Client: This site on a YdhG-like domain-containing protein from Microbacteriaceae mixes hydrophobic strand residues with charged and polar side chains. How does a nanobody cover the greasy parts without burying charges that have no partner?

The target sequence is: MTRAEVDRYLSELDHPQAGTLAELCAIVRAADPRVQETIKWNAPSFFIAEHFATTGLSPRGQLRLVLHTGAKKLSEPLVVTVAGADGLLEWKGTDRAVVIVRDAEQLEGIREALGGVLRQWIAQTQPAP

The starting nanobody is: QVQLVESGGGMVQPGGSLRLSCAASGFTFEDYGMSWVRRAPGKGPEWVSYINTFGALTDYADSVKGRFTISRDNAKNTLYLQMNSLKPEDTALYYCARYNPGRGPLAFDIWGQGTQVTVSS

A model of the two together, with the target as the first chain:
């Protein structure tokens, strides 16, 4: 089970943000009942038809969520638009954005806004249900 | 065989520029975040810069911020470091390193042999 892969990755992780990463994974998983998860790009990553959200840790201990449009480079990049983000996203072009997660307290404070961002991203990047 | 091979080092005067390259083989390069780490003579390793798998996220040591730019080309399996406004204190052996956070926040599990950068008048 791909959930089991992520659970194993988290249990083996020796990093101060491991607990916060687990909470972040739960938020992404809850964004849509179709969301699946696995380890891709050496990190927990989430997909429906294509990967759209991938977690990452940095050497300085920062935790980030990268919103994207999948592994394959599209000949024409999508233009993704997100309302209500209030500076939550650092955009890296029209089809990639980054959420920086500093700690568990900040993550809890942005939980609702992040859920809304994820639903908008899914609606624009994945097939309709 | 997993390999990281650095190139592009050399001797340059203060204020000069160099661009380092790191060719990766034997693993799926795009699956890993990558770093540059340097070792000055008689000193321990100093982390220099990091770039994530997508290239969307970069980070730098304070001593190089604003002067160095890390980048990657996943289609060519290559990591780069553009070094501008070089100073004598940048003299070091520069290593390309693969980041694997499962072994701690500064865990690098694969290293190249390094390329020498010497900044002197």
């Amino acid at each position: 089970m791909t959930r089991a892969e992520v659970d194993r990755y988290l249990s083996e992780l020796d990093h101060p943000q491991a607990g916060t990463l687990a909470e972040l994974c739960a938020i992404v998983r809850a964004a849509d009942p179709r969301v699946q998860e696995t380890i891709k790009w050496n990190a927990p990553s989430f997909f429906i038809a294509e990967h759209f959200a991938t977690t990452g840790l940095s050497p300085r201990g920062q935790l980030r969520l990268v919103l994207h449009t999948g592994a394959k480079k599209l000949s024409e990049p999508l233009v993704v638009t997100v309302a209500g983000a209030d500076g939550l996203l650092e955009w890296k072009g029209t089809d990639r954005a980054v959420v920086i997660v500093r700690d568990a307290e900040q993550l809890e404070g942005i939980r609702e806004a992040l859920g809304g961002v994820l639903r908008q991203w899914i609606a624009q990047t994945q097939p309709a249900p | 065989q997993v390999q990281l091979v650095e190139s592009g080092g050399g001797m340059v005067q203060p204020g000069g520029s160099l661009r380092l390259s790191c060719a990766a083989s034997g693993f799926t390069f795009e699956d890993y975040g990558m770093s540059w780490v340097r070792r000055a003579p008689g000193k321990g390793p100093e982390w220099v810069s990091y770039i994530n798998t997508f290239g969307a996220l970069t980070d730098y040591a304070d001593s190089v911020k604003g002067r160095f730019t890390i980048s990657r080309d996943n289609a060519k399996n290559t990591l780069y470091l553009q070094m501008n406004s070089l100073k004598p204190e940048d003299t070091a052996l520069y290593y390309c390193a693969r980041y694997n956070p499962g072994r701690g926040p500064l865990a690098f599990d694969i290293w190249g042999q390094g390329t020498q950068v010497t900044v002197s008048s």

Consultant: That depends on which side chain meets which patch. All the structures and binding effects here are computational predictions, with no experimental measurement behind them. Numbering runs sequentially along each chain, without an antibody scheme, and each candidate is made from and compared with the best design so far.

Client: Take valine in place of Pro101, in the nanobody's CDR3. The proline rests against target Leu57.

Consultant: That is predicted to be damaging, so the starting design stays. The candidate has no reliable bound pose from which to read contacts. Valine is also hydrophobic, so the missing property may be proline's restraint on the loop backbone.

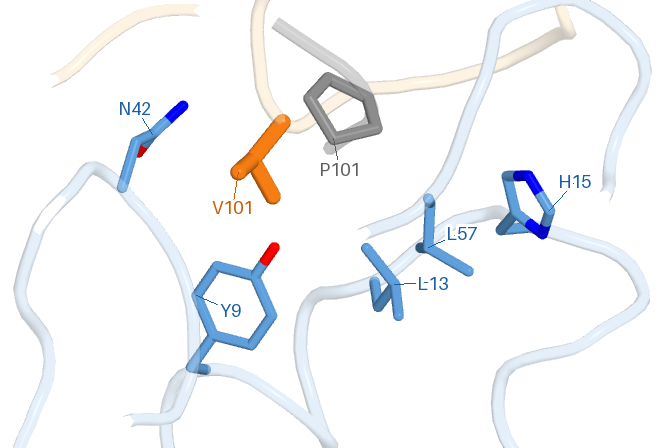
Valine in place of Pro101, overlaid on the earlier pose, with the old side chain gray, the new one orange, and target residues including Tyr9 and Leu57 blue. Throughout, dashed lines are the polar contacts of just the one model drawn; the text goes by what most predictions agree on, which may be fewer bonds.

Client: What about tyrosine in place of Arg103, which only grazes target Asp14?

Consultant: The predicted effect is negative, and the nanobody's placement becomes uncertain. Arginine may offer some longer-range attraction to the aspartate, but so faint a contact explains little.

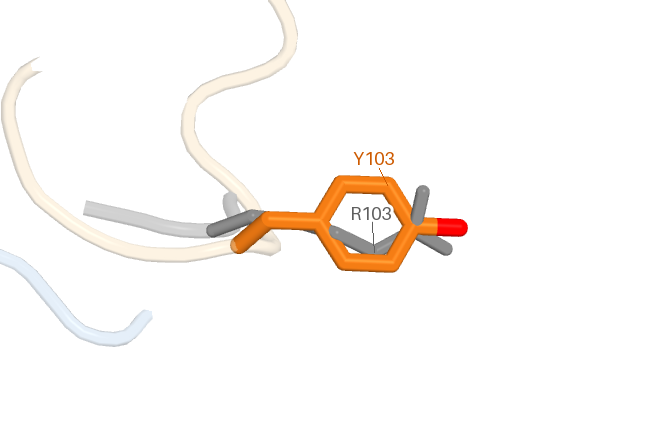
Tyrosine in place of Arg103, with no target residue near enough to draw.

Client: Suppose we combine serine in place of Tyr32, asparagine in place of Tyr50 and arginine in place of Pro101. On the target, the first tyrosine touches Asn42, the second Ser58 and Pro59, and the proline Leu57.

Consultant: The modelled interface deteriorates, leaving no dependable pose. Losing the aromatic rings and the proline could cost both packing and rigidity, though I cannot divide the blame.

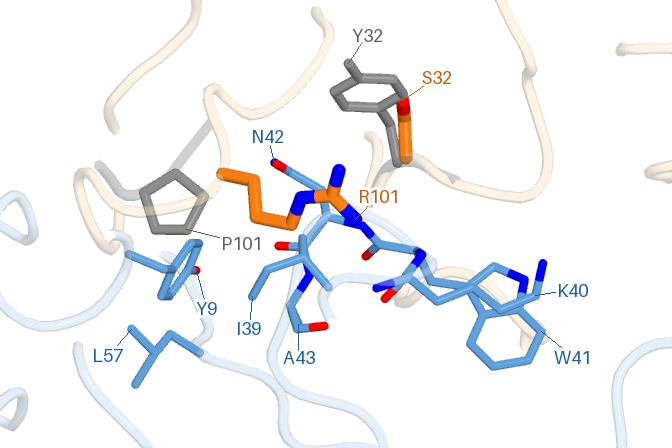
Arginine in place of Pro101 and serine in place of Tyr32, overlaid on the earlier pose near target Trp41, Asn42 and Leu57.

Client: And tyrosine in place of Asn100, a CDR3 residue that just brushes target Asn42?

Consultant: It is predicted to be damaging. The contacts cannot be read with confidence, but a bulky ring may fit poorly where a small amide sits. A light contact need not mean spare room.

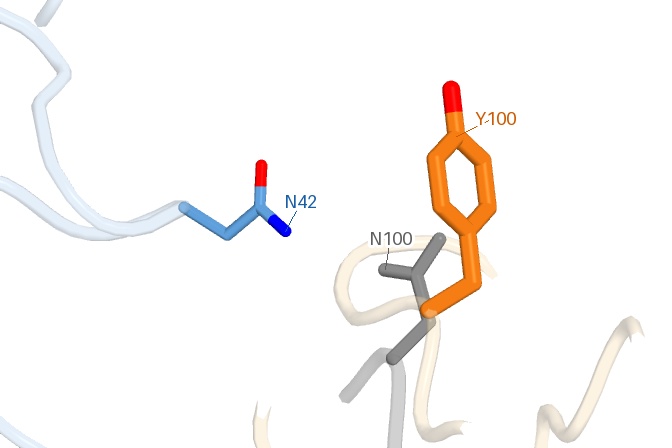
Tyrosine in place of Asn100, beside target Asn42.

Client: In CDR2, what happens with valine in place of Ala56, which lies against target Lys92?

Consultant: The modelled interface improves, and this becomes the best design so far, with Val56 carried forward. Valine still meets target Lys92. Lysine has a long hydrocarbon stem beneath its charge, which the extra methyl groups plausibly cover better.

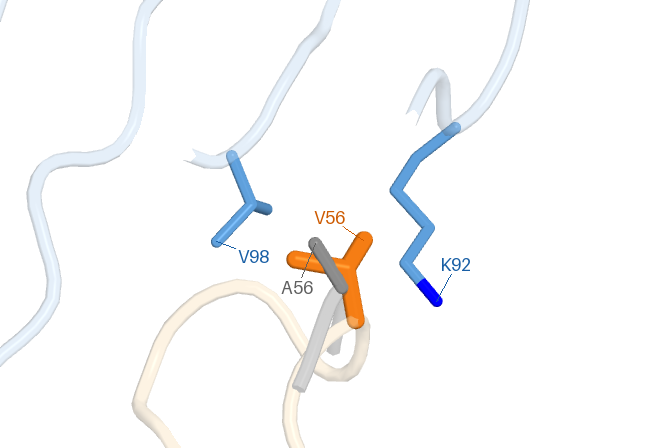
Valine in place of Ala56, with target Lys92 and Val98.

Client: Consider arginine in place of Phe54, threonine in place of Pro101 and leucine in place of Pro105. The phenylalanine sits among target Trp41, Thr54, Val66 and His68, while the prolines touch target Leu57 and Pro16, respectively.

Consultant: The predicted effect is strongly negative, and no credible bound arrangement emerges. A charge in a largely nonpolar pocket and a looser CDR3 could both contribute.

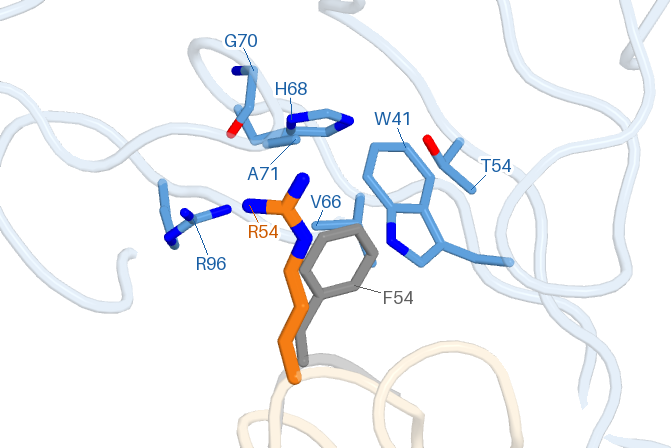
Arginine in place of Phe54, overlaid on the earlier pose among target Trp41, Thr54, Val66, His68 and Arg96.

Client: How about arginine in place of Gly104? The glycine's backbone hydrogen-bonds to that of target Asp14.

Consultant: That is predicted to be tolerated, with no gain, so it is not kept. The arginine only skims target Asp14, and the hydrogen bond is gone. Either that bond is dispensable or attraction between the opposite charges makes up for it.

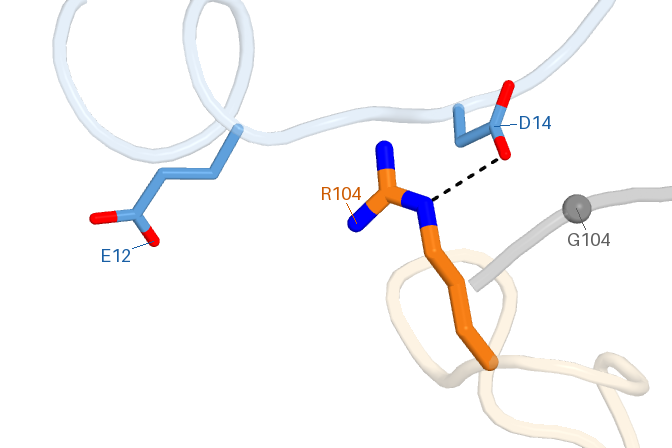
Arginine in place of Gly104 near target Glu12 and Asp14, with the earlier nanobody overlaid on the new pose.

Client: What of tyrosine in place of Phe54, alanine in place of Leu57 and valine in place of Pro101? Phe54 occupies the pocket by target Trp41, the nanobody's Leu57 touches target Arg64 and Val98, and Pro101 meets the target's own Leu57.

Consultant: Together they are predicted to be damaging, with no trustworthy pose. The valine is already unfavorable alone in the starting design, and alanine probably gives up packing, though its share is not isolated.

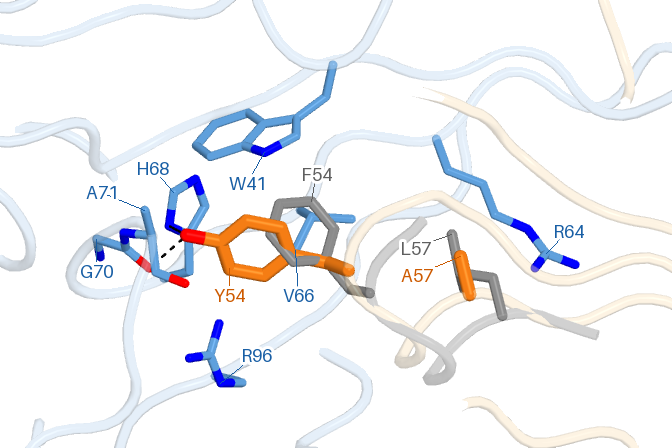
Tyrosine in place of Phe54 and alanine in place of Leu57, with target Trp41, Arg64, Val66 and His68.

Client: Then take leucine in place of Gly102, which lightly touches target Glu12, Leu13 and Asp14.

Consultant: The predicted effect is neutral, and glycine stays. Leucine settles against target Tyr9, Glu12 and Leu13, but the nanobody's Pro101 loses touch with target Leu57. The loop seems to trade one contact for another.

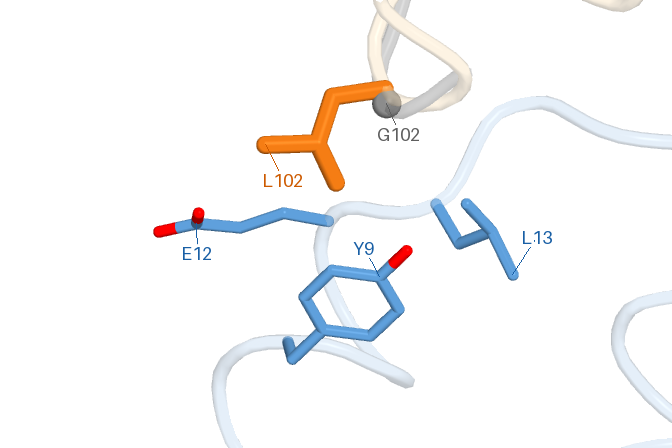
Leucine in place of Gly102, with target Tyr9, Glu12 and Leu13.

Client: What does tyrosine in place of Phe54 do alone? The original ring contacts target Trp41, Thr54, Val66 and His68.

Consultant: The modelled interface deteriorates. Tyrosine keeps target Trp41 and hydrogen-bonds to His68, but no longer lies against Thr54 or Val66. The nanobody's Lys65 also comes near target Arg60, a like charge. Accommodating the hydroxyl probably costs more packing than the hydrogen bond repays.

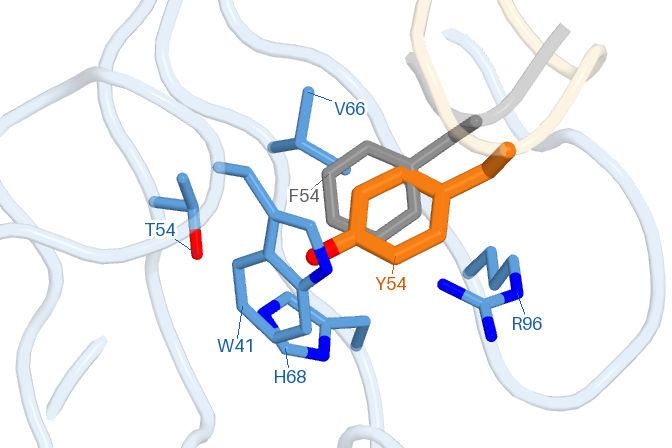
Tyrosine in place of Phe54, among target Trp41, Thr54, Val66, His68 and Arg96.

Client: Another candidate has serine in place of Val56, tyrosine in place of Pro101 and lysine in place of Arg103. The old residues meet target Lys92, Leu57 and, faintly, Asp14, in that order.

Consultant: Its predicted effect is negative, and where it sits is unclear. Losing valine's nonpolar surface or proline's stiffness would fit the earlier candidates, but the causes are entangled.

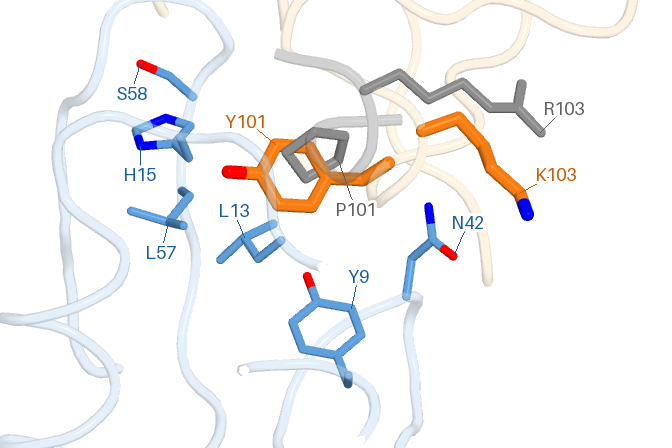
Tyrosine in place of Pro101 and lysine in place of Arg103, with target residues including Tyr9, Leu13 and Leu57.

Client: And serine in place of Tyr32 by itself? That CDR1 ring leans on target Asn42.

Consultant: The change is predicted to be damaging, and the nanobody finds no well-defined position. Serine retains a hydroxyl but lacks the ring's reach and flat surface, which suggests that those matter here.

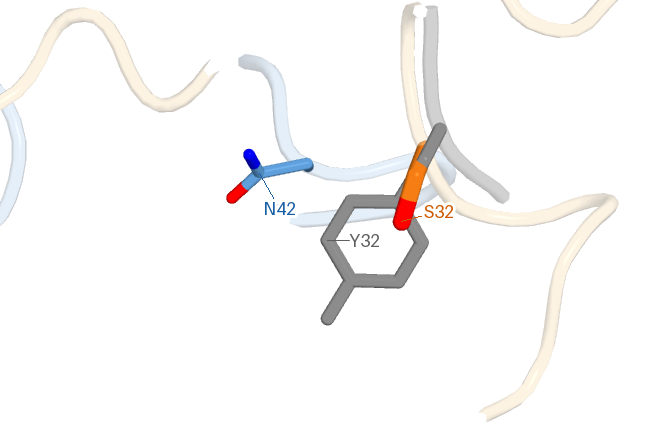
Serine in place of Tyr32, beside target Asn42.

Client: How does histidine in place of Phe54 fare, where the ring meets target Trp41, Thr54, Val66 and His68?

Consultant: The predicted effect is negative. Of those contacts, histidine keeps only Trp41. The nanobody's Val56 gains target Arg96, but its Pro105 and Leu106 lose target Pro16 and Pro59, and its Lys65 approaches target Arg60. A smaller, more polar ring apparently fills the pocket poorly and may let the nanobody shift.

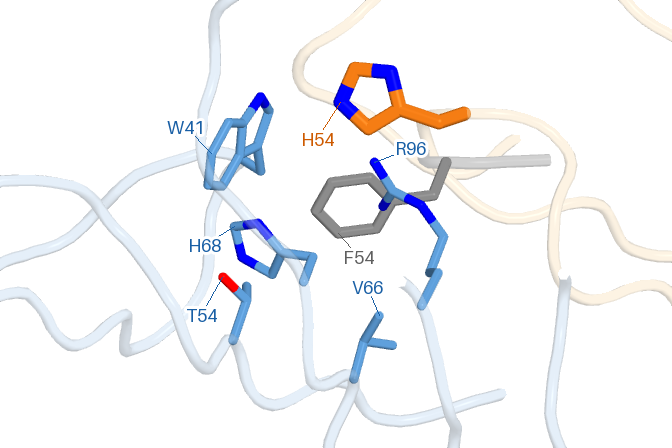
Histidine in place of Phe54, among target Trp41, Thr54, Val66, His68 and Arg96.

Client: What about histidine in place of Pro105, which rests on target Pro16?

Consultant: It is predicted to be tolerated, leaving the best design so far unchanged. Histidine touches target His15 and Pro16, and its backbone hydrogen-bonds to that of Asp14. Those gains may be offset, because Pro101 loses target Leu57 and the nanobody's Lys65 nears target Arg60.

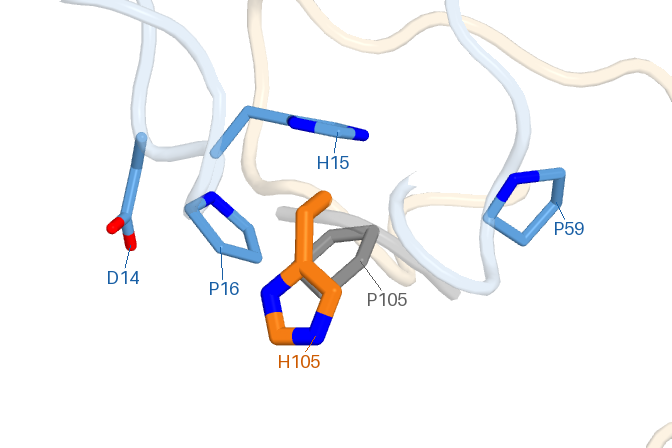
Histidine in place of Pro105, with target Asp14, His15, Pro16 and Pro59.

Client: Consider threonine in place of Tyr32, leucine in place of Phe54 and tyrosine in place of Asp59. Tyr32 touches target Asn42, Phe54 fills the pocket by target Trp41, and Asp59 forms a salt bridge with target Arg60.

Consultant: The modelled interface deteriorates sharply, with no convincing pose. Removing aromatic packing and a charge pair together is a likely reason, although no single change can be blamed.

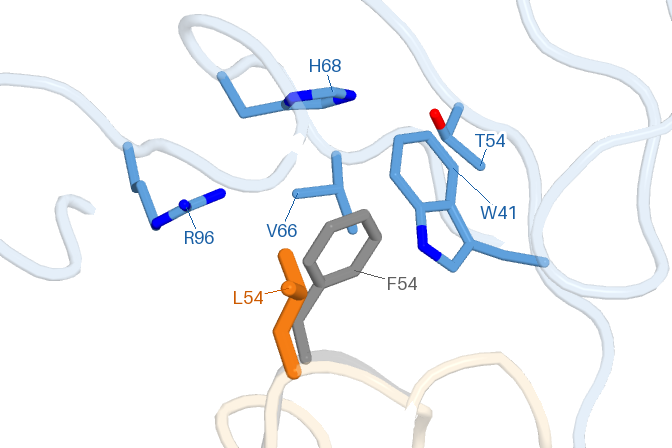
Leucine in place of Phe54, overlaid on the earlier pose among target Trp41, Thr54, Val66, His68 and Arg96.

Client: Suppose we combine aspartate in place of Asn52, serine in place of Thr53 and lysine in place of Gly104. Asn52 grazes target Val66, Thr53 lies against target Trp41, and Gly104 has its backbone hydrogen bond to target Asp14.

Consultant: That is predicted to be strongly advantageous, and all three changes join the best design so far. Asp52 lies against target Arg64 and forms a salt bridge with it. Ser53 only brushes target Trp41 and Arg64, as Lys104 does target Asp14. Nearby, Phe54 picks up target Arg96, Val56 reaches target Val98, and the nanobody's Leu57 exchanges target Val98 for Gln62. Pairing the arginine's charge may seat CDR2 more snugly, but no candidate isolates these changes, so the credit belongs to the set.

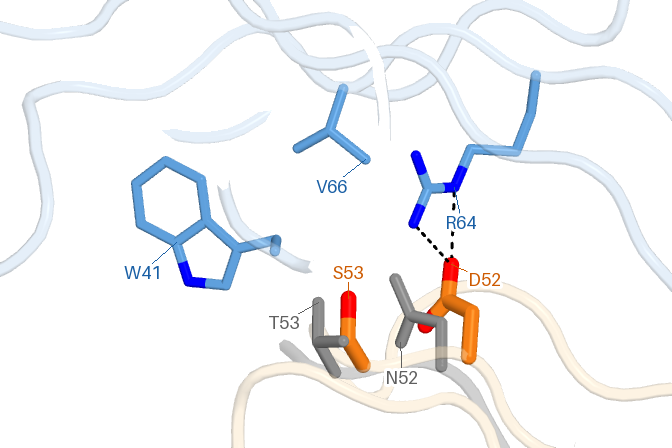
Aspartate in place of Asn52 and serine in place of Thr53, with target Trp41, Arg64 and Val66.

Client: Which design is best overall?

Consultant: That one, which differs from the start by Asp52, Ser53, Val56 and Lys104. Its interface is confidently modelled and predicted to be far better than the original.

Its sequence is: QVQLVESGGGMVQPGGSLRLSCAASGFTFEDYGMSWVRRAPGKGPEWVSYIDSFGVLTDYADSVKGRFTISRDNAKNTLYLQMNSLKPEDTALYYCARYNPGRKPLAFDIWGQGTQVTVSS

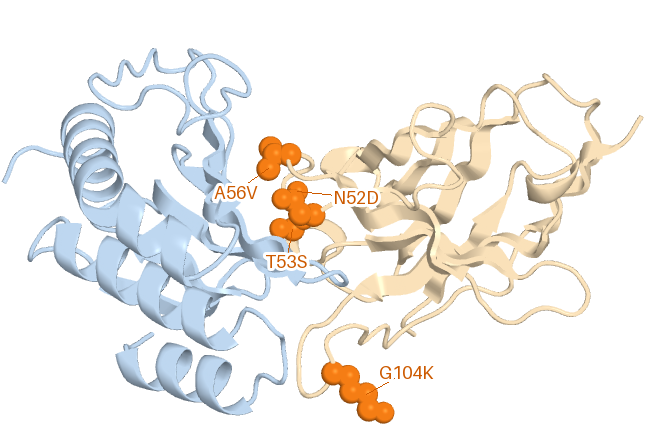
The whole final complex, with the target pale blue, the nanobody pale orange, and side chains that differ from the start as orange spheres.

Client: So what does this target want from a binder?

Consultant: The predictions favor a hydrophobic CDR2 center flanked by acidic residues. Position 54 suits phenylalanine, against target Trp41, Thr54, Val66, His68 and Arg96. At 56, valine does better than alanine beside target Lys92. Aspartates at 52 and 59 pair with target Arg64 and Arg60, although neither is tested alone.

Around that center, the favored design has Tyr32 on target Asn42, with its own Asn100 hydrogen-bonding to the same residue. Its Tyr50, Tyr99, Leu106 and Phe108 gather around target Pro59. In CDR3, the predictions favor keeping Pro101, probably for loop shape, and Arg103, while positions 102, 104 and 105 accept the larger side chains tried singly, without gain.

They argue against a more polar ring at 54, shrinking Tyr32, enlarging Asn100 or replacing Pro101. They also caution against counting a new contact or hydrogen bond as progress when it comes at the expense of packing already in place.